Substitutions in an antibody Fv modelled against Cas8c

The antibody covered a largely helical surface of the CRISPR-associated protein Cas8c/Csd1 (subtype I-C/Dvulg) from Lachnospiraceae. Glutamates and aspartates were plentiful on this surface, interspersed with glutamines, basic residues and a few aromatic side chains. All the structures and binding outcomes described here came from computation, and none was measured.

Target sequence, possibly a single domain of the protein: MSLNEESRNRDYLYGRLLAMADRIEYRTFDRDEDGKRVTNAKRYMNAFAQHPYQTWKVLEERIQPYLQKLDIKERNSYNKTLDEIYELFDEKEFTNNDRLEGLYLLGYHSQSYELKYRPKKAEEEKE

Starting Fv: VH: EVKLQESGGGLVQPGGSLKLSCATSGFKLSSFDMYWVRQTPEKRLEWVAYINHDDTEIYYPDTVKGRFTISRDNAKNTLYLQMSRLKSEDTAMYYCARATLGGIIPYWGQGTTVTVSS VL: DIVLTQSPSSLSASLGDTITITCHASQNIKLSLSWYQQKPGNIPKLLIYKVFNHRTGVPSRFSGSGSGTGFTLTISSLQPEDIATYYCQQYYDKRITFGGGTKLEIK

Backbone model:
Amino acid sequence: MSLNEESRNRDYLYGRLLAMADRIEYRTFDRDEDGKRVTNAKRYMNAFAQHPYQTWKVLEERIQPYLQKLDIKERNSYNKTLDEIYELFDEKEFTNNDRLEGLYLLGYHSQSYELKYRPKKAEEEKE
Amino acid sequence: EVKLQESGGGLVQPGGSLKLSCATSGFKLSSFDMYWVRQTPEKRLEWVAYINHDDTEIYYPDTVKGRFTISRDNAKNTLYLQMSRLKSEDTAMYYCARATLGGIIPYWGQGTTVTVSS
Amino acid sequence: DIVLTQSPSSLSASLGDTITITCHASQNIKLSLSWYQQKPGNIPKLLIYKVFNHRTGVPSRFSGSGSGTGFTLTISSLQPEDIATYYCQQYYDKRITFGGGTKLEIK
């Protein structure tokens, strides 16, 4: 399942954001919590599909404490990916709160696969 | 590549008028919120005009309200700032800025200088 | 409008130091705060947005923290290229405002 890093489609990009929120929180779970906790991304998945702009504002705020728990290399990698996704949105499409259609699931699963099996290398520090 | 290129600055007497232009490329102007932001000689940054992507929201700070008018021509990919009744405190570098995500400013033009000398 | 009070207005530090710049908002702005760097002779450059998020290409030695009304930019392992004026900016509403700036000098 290949991630399209150049797609500017609103639904695809929101799907990628949902996957990022899921991964960031999941990566903070203890081993004994795996399979027992549900991330905020999964809890709000239906609301996100119906009202993506408004629901993303909630999710983005809620994932910040989890993002801060991660080590600096992993945190920087996720922040880089988030910045790349945001750069692809135009403001008109980002603020469009109409329900998501077809391509958001493709964006979600493609981004999730990339995070699990092909994690982005942390940006190297200069000497 | 996103490019913003201001023009129209210059030296003007108090009470005068200038119209600034911002030529844009590398993005669809009708899809983004835009700002004019100025930097005073004291290096303070101040927004002076805002227009949202569909022209339904336009805001100015009280310091320029009634004197400055932001507009754009999407067909020409150009943003404008009409300035009237200029004062010495309007002396600044004027930047055109493309906003994203509700007011984050990742893209700034090079600026055009407006000098209002009495 | 929302007032941002930035401190200190200037500071001087040595290479390799860690420094902290603070920004206080006159009301709760949640996470709607950005940091900009302006090197002498250059235009402002976005470093950090949403308090914590690095713009692509920003070194990891820059970090943001805070929420609500109190915010901090920390620069560790100071480098010569960090000579600049730093500004905080709120975007809680469309009437964006900036802090007064912090001029950083390396001695």

Numbering runs sequentially along each chain and follows no antibody scheme. Antibody residues carry the label VH or VL, and unlabelled residues belong to the target. Each design made one substitution in the running best, initially the starting Fv, and was compared with it.

Design 1. VH S31Y, in CDR-H1, was a much poorer predicted binder. The serine had hydrogen-bonded to D90 and rested against it, while its backbone paired with that of E91 and K92. The variant could not be placed reliably on the target. A tyrosine ring was probably too bulky for such a close approach.

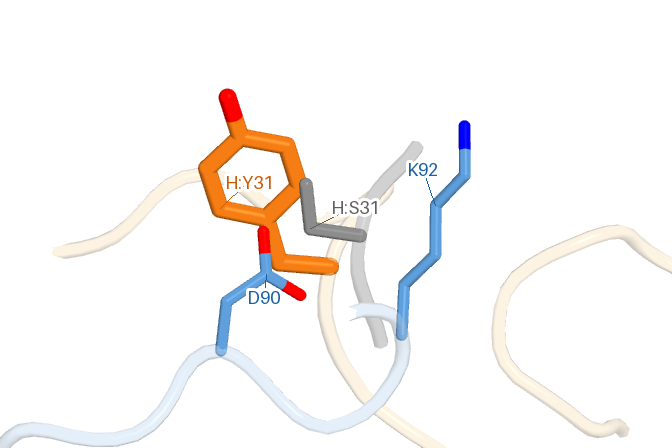
VH S31Y near target D90 and K92, with the old side chain in gray, the new one in orange and target residues in blue. Here and below, any dashes link polar atoms that lie close in one sampled model; the text follows the consensus of the predictions, so the two can differ.

Design 2. VH F32Y, the next position in CDR-H1, came out far behind in the prediction. The phenylalanine had lain against D90, and with tyrosine no dependable binding arrangement emerged. The added hydroxyl may have lacked room or a partner, although the original contact alone did not explain so large an effect.

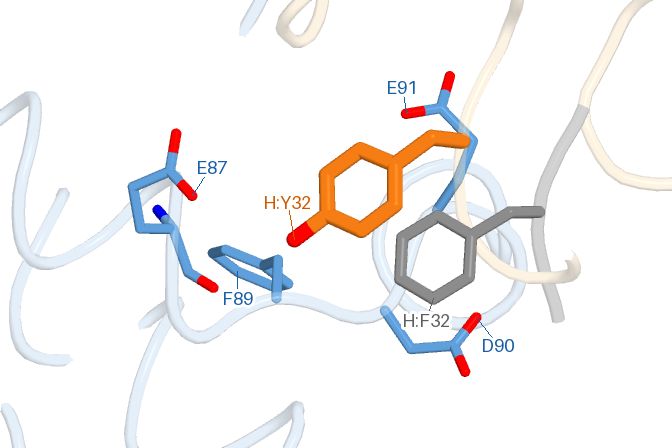
VH F32Y with target E87, F89, D90 and E91.

Design 3. VH Y107F, in CDR-H3, brought a large predicted loss. The tyrosine had both leaned on E87 and hydrogen-bonded to it. Phenylalanine kept the ring but lacked the hydroxyl, and the modelled complex became uncertain, suggesting that a donor for this carboxylate mattered.

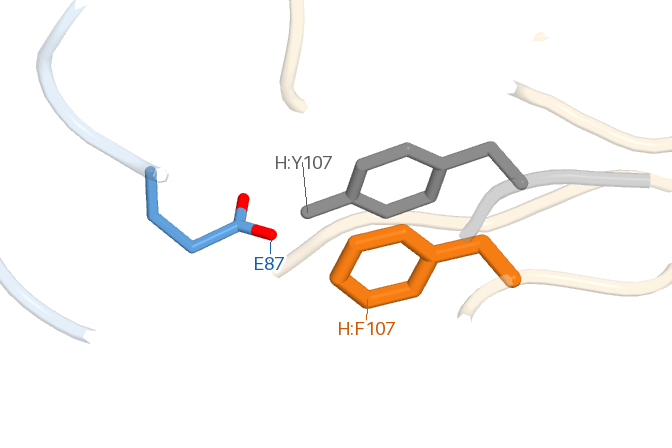
VH Y107F beside target E87.

Design 4. VL R55H, in CDR-L2, made a poorer predicted binder. The arginine had formed salt bridges with D83 and E87, whereas the variant had no well-defined placement. Histidine is shorter and mostly uncharged at neutral pH, so it probably lacked the reach and charge to serve these acids.

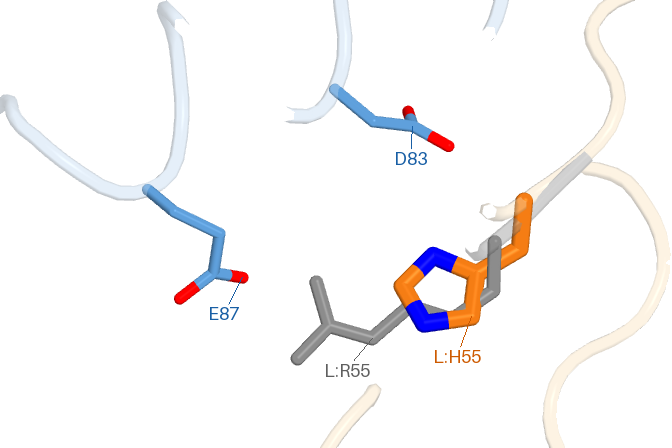
VL R55H with target D83 and E87.

Design 5. VH H53F, in CDR-H2, came out ahead in the prediction and became the running best. Both the histidine and the phenylalanine sat against K92. With the partner unchanged, the likely advantage was a slightly larger, less polar ring lying along the hydrocarbon part of the lysine.

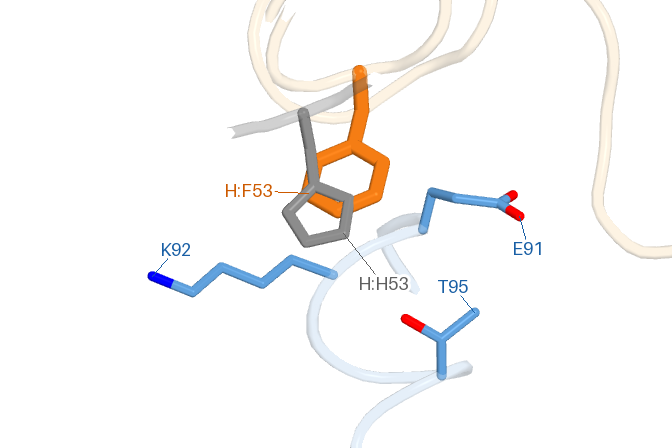
VH H53F with target E91, K92 and T95.

Design 6. VH S31D produced a large predicted loss. In the running best, the serine still hydrogen-bonded to D90 and met the backbone of E91. Aspartate would have set a negative charge beside D90, and no convincing complex was obtained. Together with the tyrosine result, this suggested a site suited to something small and uncharged.

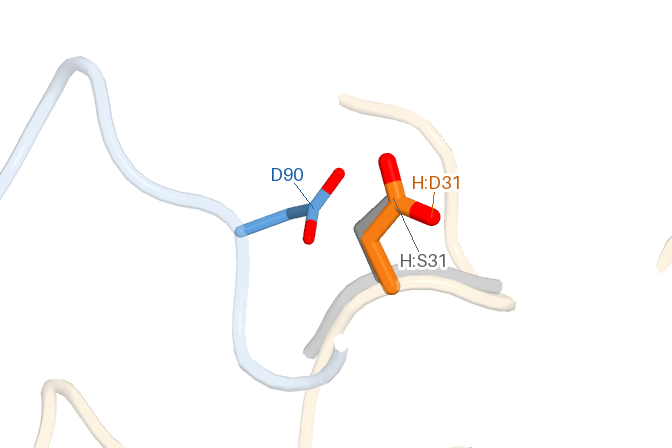
VH S31D beside target D90.

Design 7. VH D33N, in CDR-H1, was a better predicted binder and was carried forward alongside VH H53F. The aspartate had pressed against E91, bringing like charges together. Asparagine kept the contact with nearly the same shape but no charge, which presumably relieved the repulsion. The gain came even though VH S31 lost its hydrogen bond to D90 and VL Y49 its packing against D83.

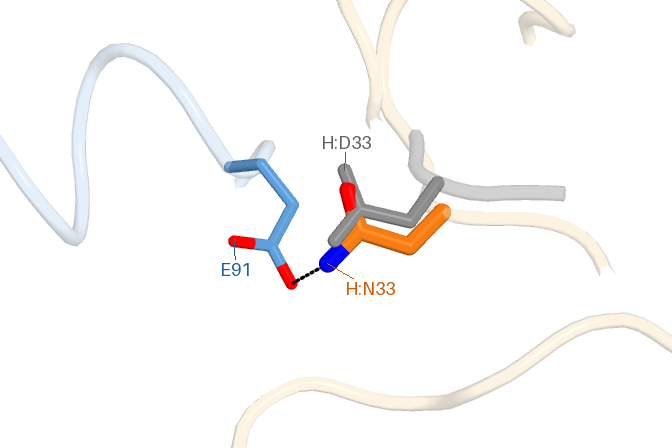
VH D33N beside target E91.

Design 8. VH T100I, in CDR-H3, fell behind in the prediction. The threonine had only grazed E87 and E91, and isoleucine merely brushed E91. Around it, VH N33 stopped packing against E91, and VH L101 against F89 and E91. Contacts gained from VH S31 and VH F32 to D90, and from the VH L101 backbone to E91, evidently did not compensate. The bulkier side chain may have unsettled its neighbours.

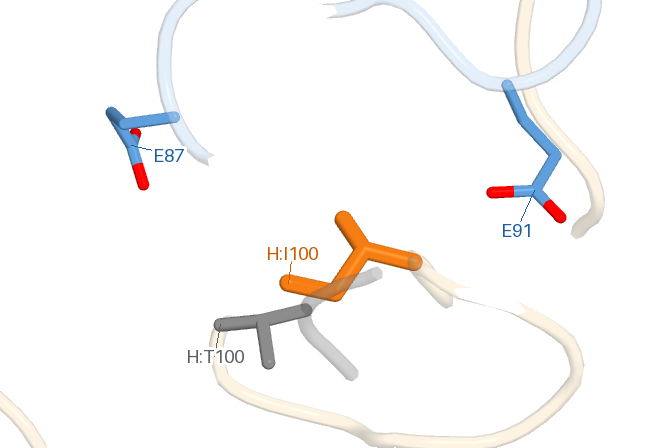
VH T100I with target E87 and E91.

Design 9. VH R98K, at the base of CDR-H3, gave a predicted loss. The arginine had made a salt bridge with E87, but lysine held no lasting contact with the target. The salt bridge from VL K30 to E61 also disappeared, although VL R55 gained one to E87, and VH S31 and VH F32 gained contacts with D90. Positive charge alone seemed insufficient here, perhaps because lysine lacks the reach and broad hydrogen-bonding group of arginine.

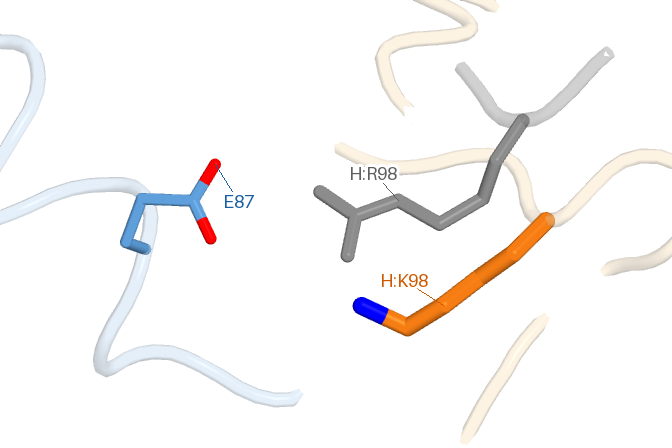
VH R98K beside target E87.

Design 10. VH G102L, in CDR-H3, yielded a predicted gain and joined the running best. The backbone of the glycine had hydrogen-bonded to E91 in the starting Fv, but by this stage it had no persistent target contact. Leucine reached Y86, probably helping by laying nonpolar surface against the aromatic ring where there had been no side chain.

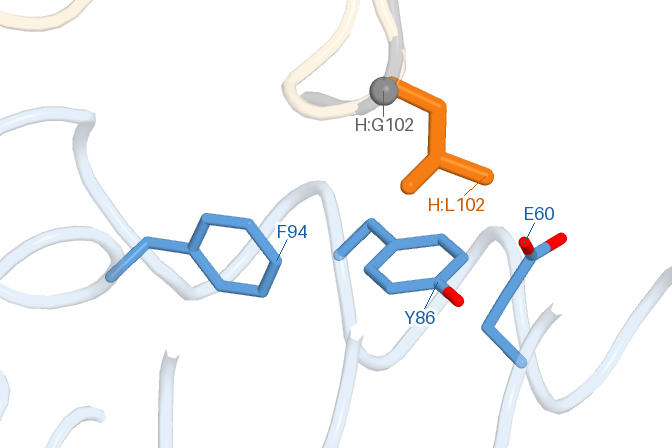
VH G102L with target E60, Y86 and F94.

Design 11. VH N33Y came out far behind in the prediction. In the running best, the asparagine both touched E91 and hydrogen-bonded to it. With tyrosine, the position of the Fv on the target was uncertain. Both residues are neutral hydrogen-bond donors, so the size of the ring was the likelier problem.

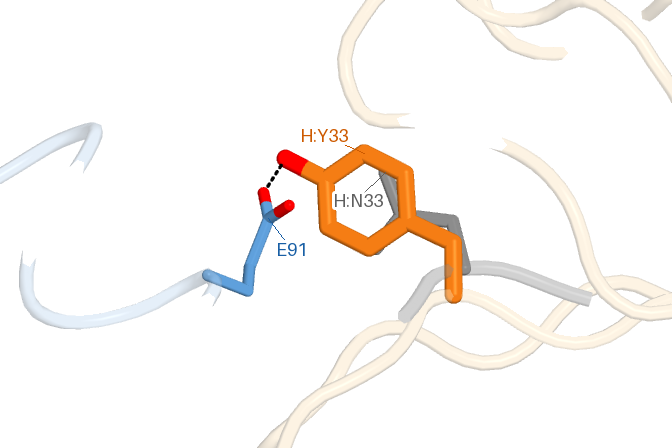
VH N33Y beside target E91.

Design 12. VL F52S, in CDR-L2, was a far poorer predicted binder. The phenylalanine had spread across Q64, L67, Q68 and R75, a helical patch in which a leucine and the carbon stems of polar residues offered nonpolar surface. The variant gave no trustworthy complex, and serine was presumably too small to cover that patch.

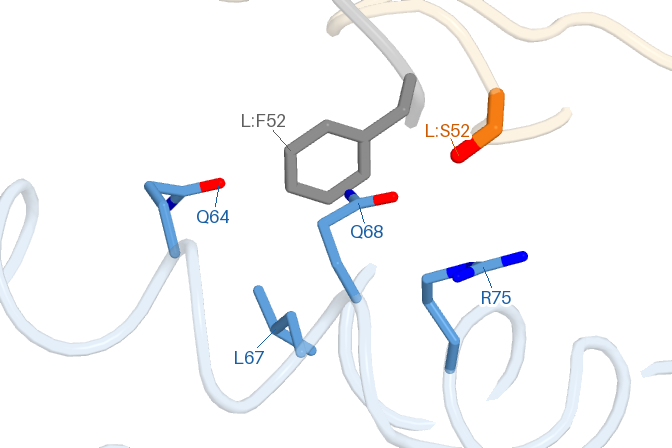
VL F52S with target Q64, L67, Q68 and R75.

Design 13. VL Y49R, in the framework just before CDR-L2, led to a large predicted loss. The tyrosine had hydrogen-bonded to D83. Arginine could in principle have paired with that acid, yet no reliable placement was found. A rigid ring may have positioned the donor, or supported the neighbouring loops, in a way that a flexible chain could not.

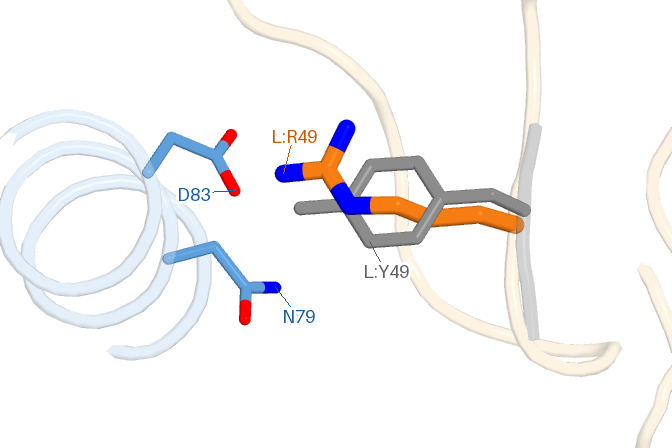
VL Y49R, laid onto the earlier design's pose, with target N79 and D83.

Design 14. VL N53D, in CDR-L2, landed well behind in the prediction, by a large margin. The asparagine had hydrogen-bonded to Q64 and N79 and nestled against the latter, while the variant's binding geometry remained unresolved. Aspartate has much the same shape, so the likely causes were the missing amide donor and an added negative charge near an acidic surface.

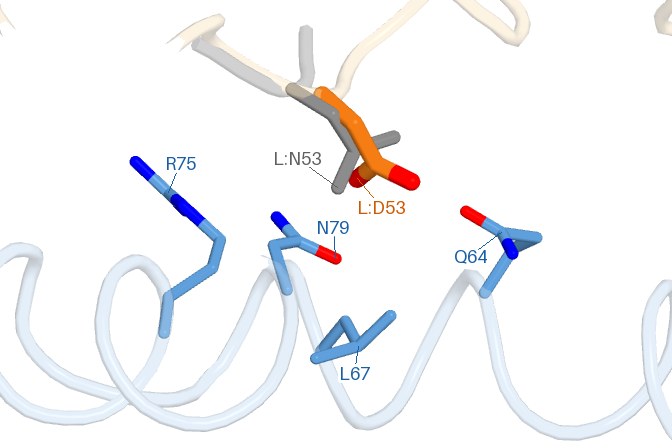
VL N53D with target Q64, L67, R75 and N79.

Design 15. VH F53R made a much poorer predicted binder. The phenylalanine had been lying against E91 and K92, and with arginine the complex could not be modelled with confidence. Arginine removed the ring and would have brought a positive charge close to K92. Like the earlier comparison with histidine, this pointed to a preference for a nonpolar ring.

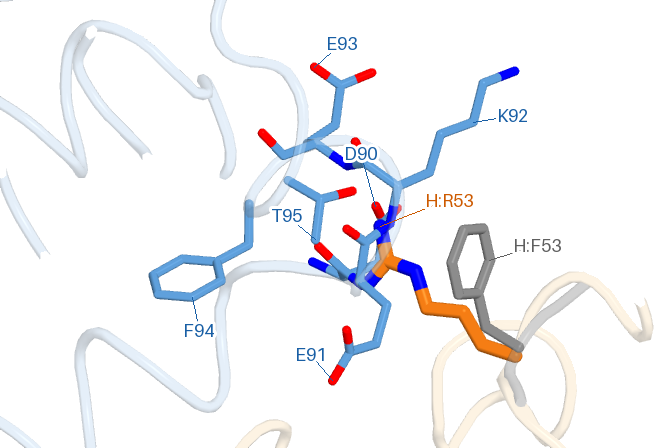
VH F53R, laid onto the earlier design's pose, with target residues D90 through T95.

Design 16. VH L101P, in CDR-H3, was a better predicted binder and took over as the running best. The leucine had contacted Y86, F89, E91 and F94, and proline kept all of these except F89. Elsewhere, VH L102 reached E60, VH S31 regained its hydrogen bond to D90, and VL R55 its salt bridge to D83. VH N33 lost its hydrogen bond to E91, and VL K50 and VL H54 stopped packing against E60 and I72, respectively. These trades did not clearly explain the gain, but proline may have stiffened the loop in a favorable shape.

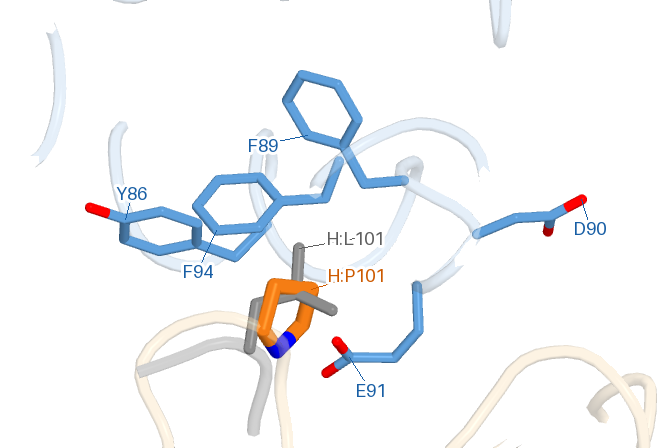
VH L101P with target Y86, F89, D90, E91 and F94.

Design 17. VH N33R resulted in a predicted loss. Where asparagine had simply rested on E91, arginine made a salt bridge and a hydrogen bond involving the backbone. However, VH P101 lost its packing against E91, and VL T56 against E123. The long side chain may have cost more in fit than its charge returned. Compact, neutral asparagine had fared better than aspartate, tyrosine or arginine at this position.

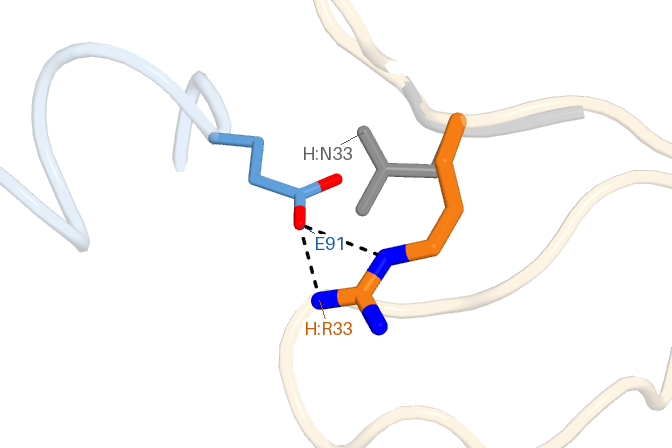
VH N33R beside target E91.

The overall best was design 16, which combined VH D33N, H53F, L101P and G102L with an unchanged VL. It was a far better predicted binder than the starting Fv, and its interface was modelled with confidence.

Its sequence: VH: EVKLQESGGGLVQPGGSLKLSCATSGFKLSSFNMYWVRQTPEKRLEWVAYINFDDTEIYYPDTVKGRFTISRDNAKNTLYLQMSRLKSEDTAMYYCARATPLGIIPYWGQGTTVTVSS VL: DIVLTQSPSSLSASLGDTITITCHASQNIKLSLSWYQQKPGNIPKLLIYKVFNHRTGVPSRFSGSGSGTGFTLTISSLQPEDIATYYCQQYYDKRITFGGGTKLEIK

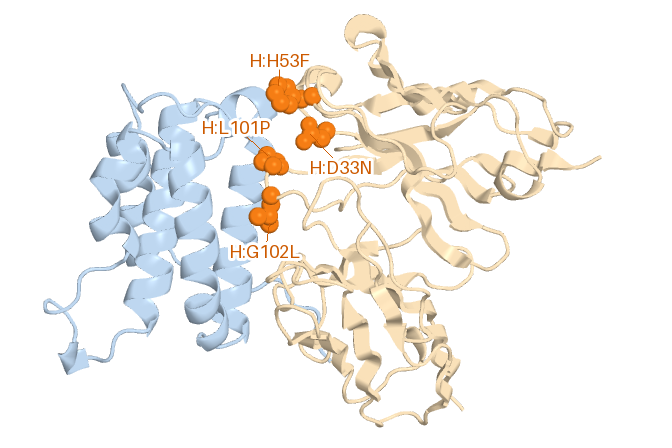
The whole final complex, with the target in pale blue, the binder in pale orange and the side chains that differ from the start as orange spheres.

For this target, the predictions favored specific partners for the acidic helix: VL Y49 and VL R55 for D83, and VH R98 and VH Y107 for E87. Near D90 and E91 they favored small, neutral polar side chains, namely VH S31 and VH N33, with phenylalanine retained at VH 32 and threonine at VH 100. The amide of VL N53 suited Q64 and N79. Nonpolar side chains were preferred at VH P101 and VH L102 over Y86, at VH F53 against E91 and K92, and at VL F52 across Q64, L67, Q68 and R75. Salt bridges from VL K30 to E61 and VL K50 to E60, and VL contacts with E123 to E125, completed the modelled interface but were not tested by substitution.

The predictions argued against placing acids near the target's carboxylates, adding bulk at VH 31 to 33 or VH 100, and removing the rings, donors and arginines that already had partners. Acidic as the surface was, none of the newly introduced arginines helped, so the predictions favored a close fit of shape and hydrogen bonding over simply adding positive charge.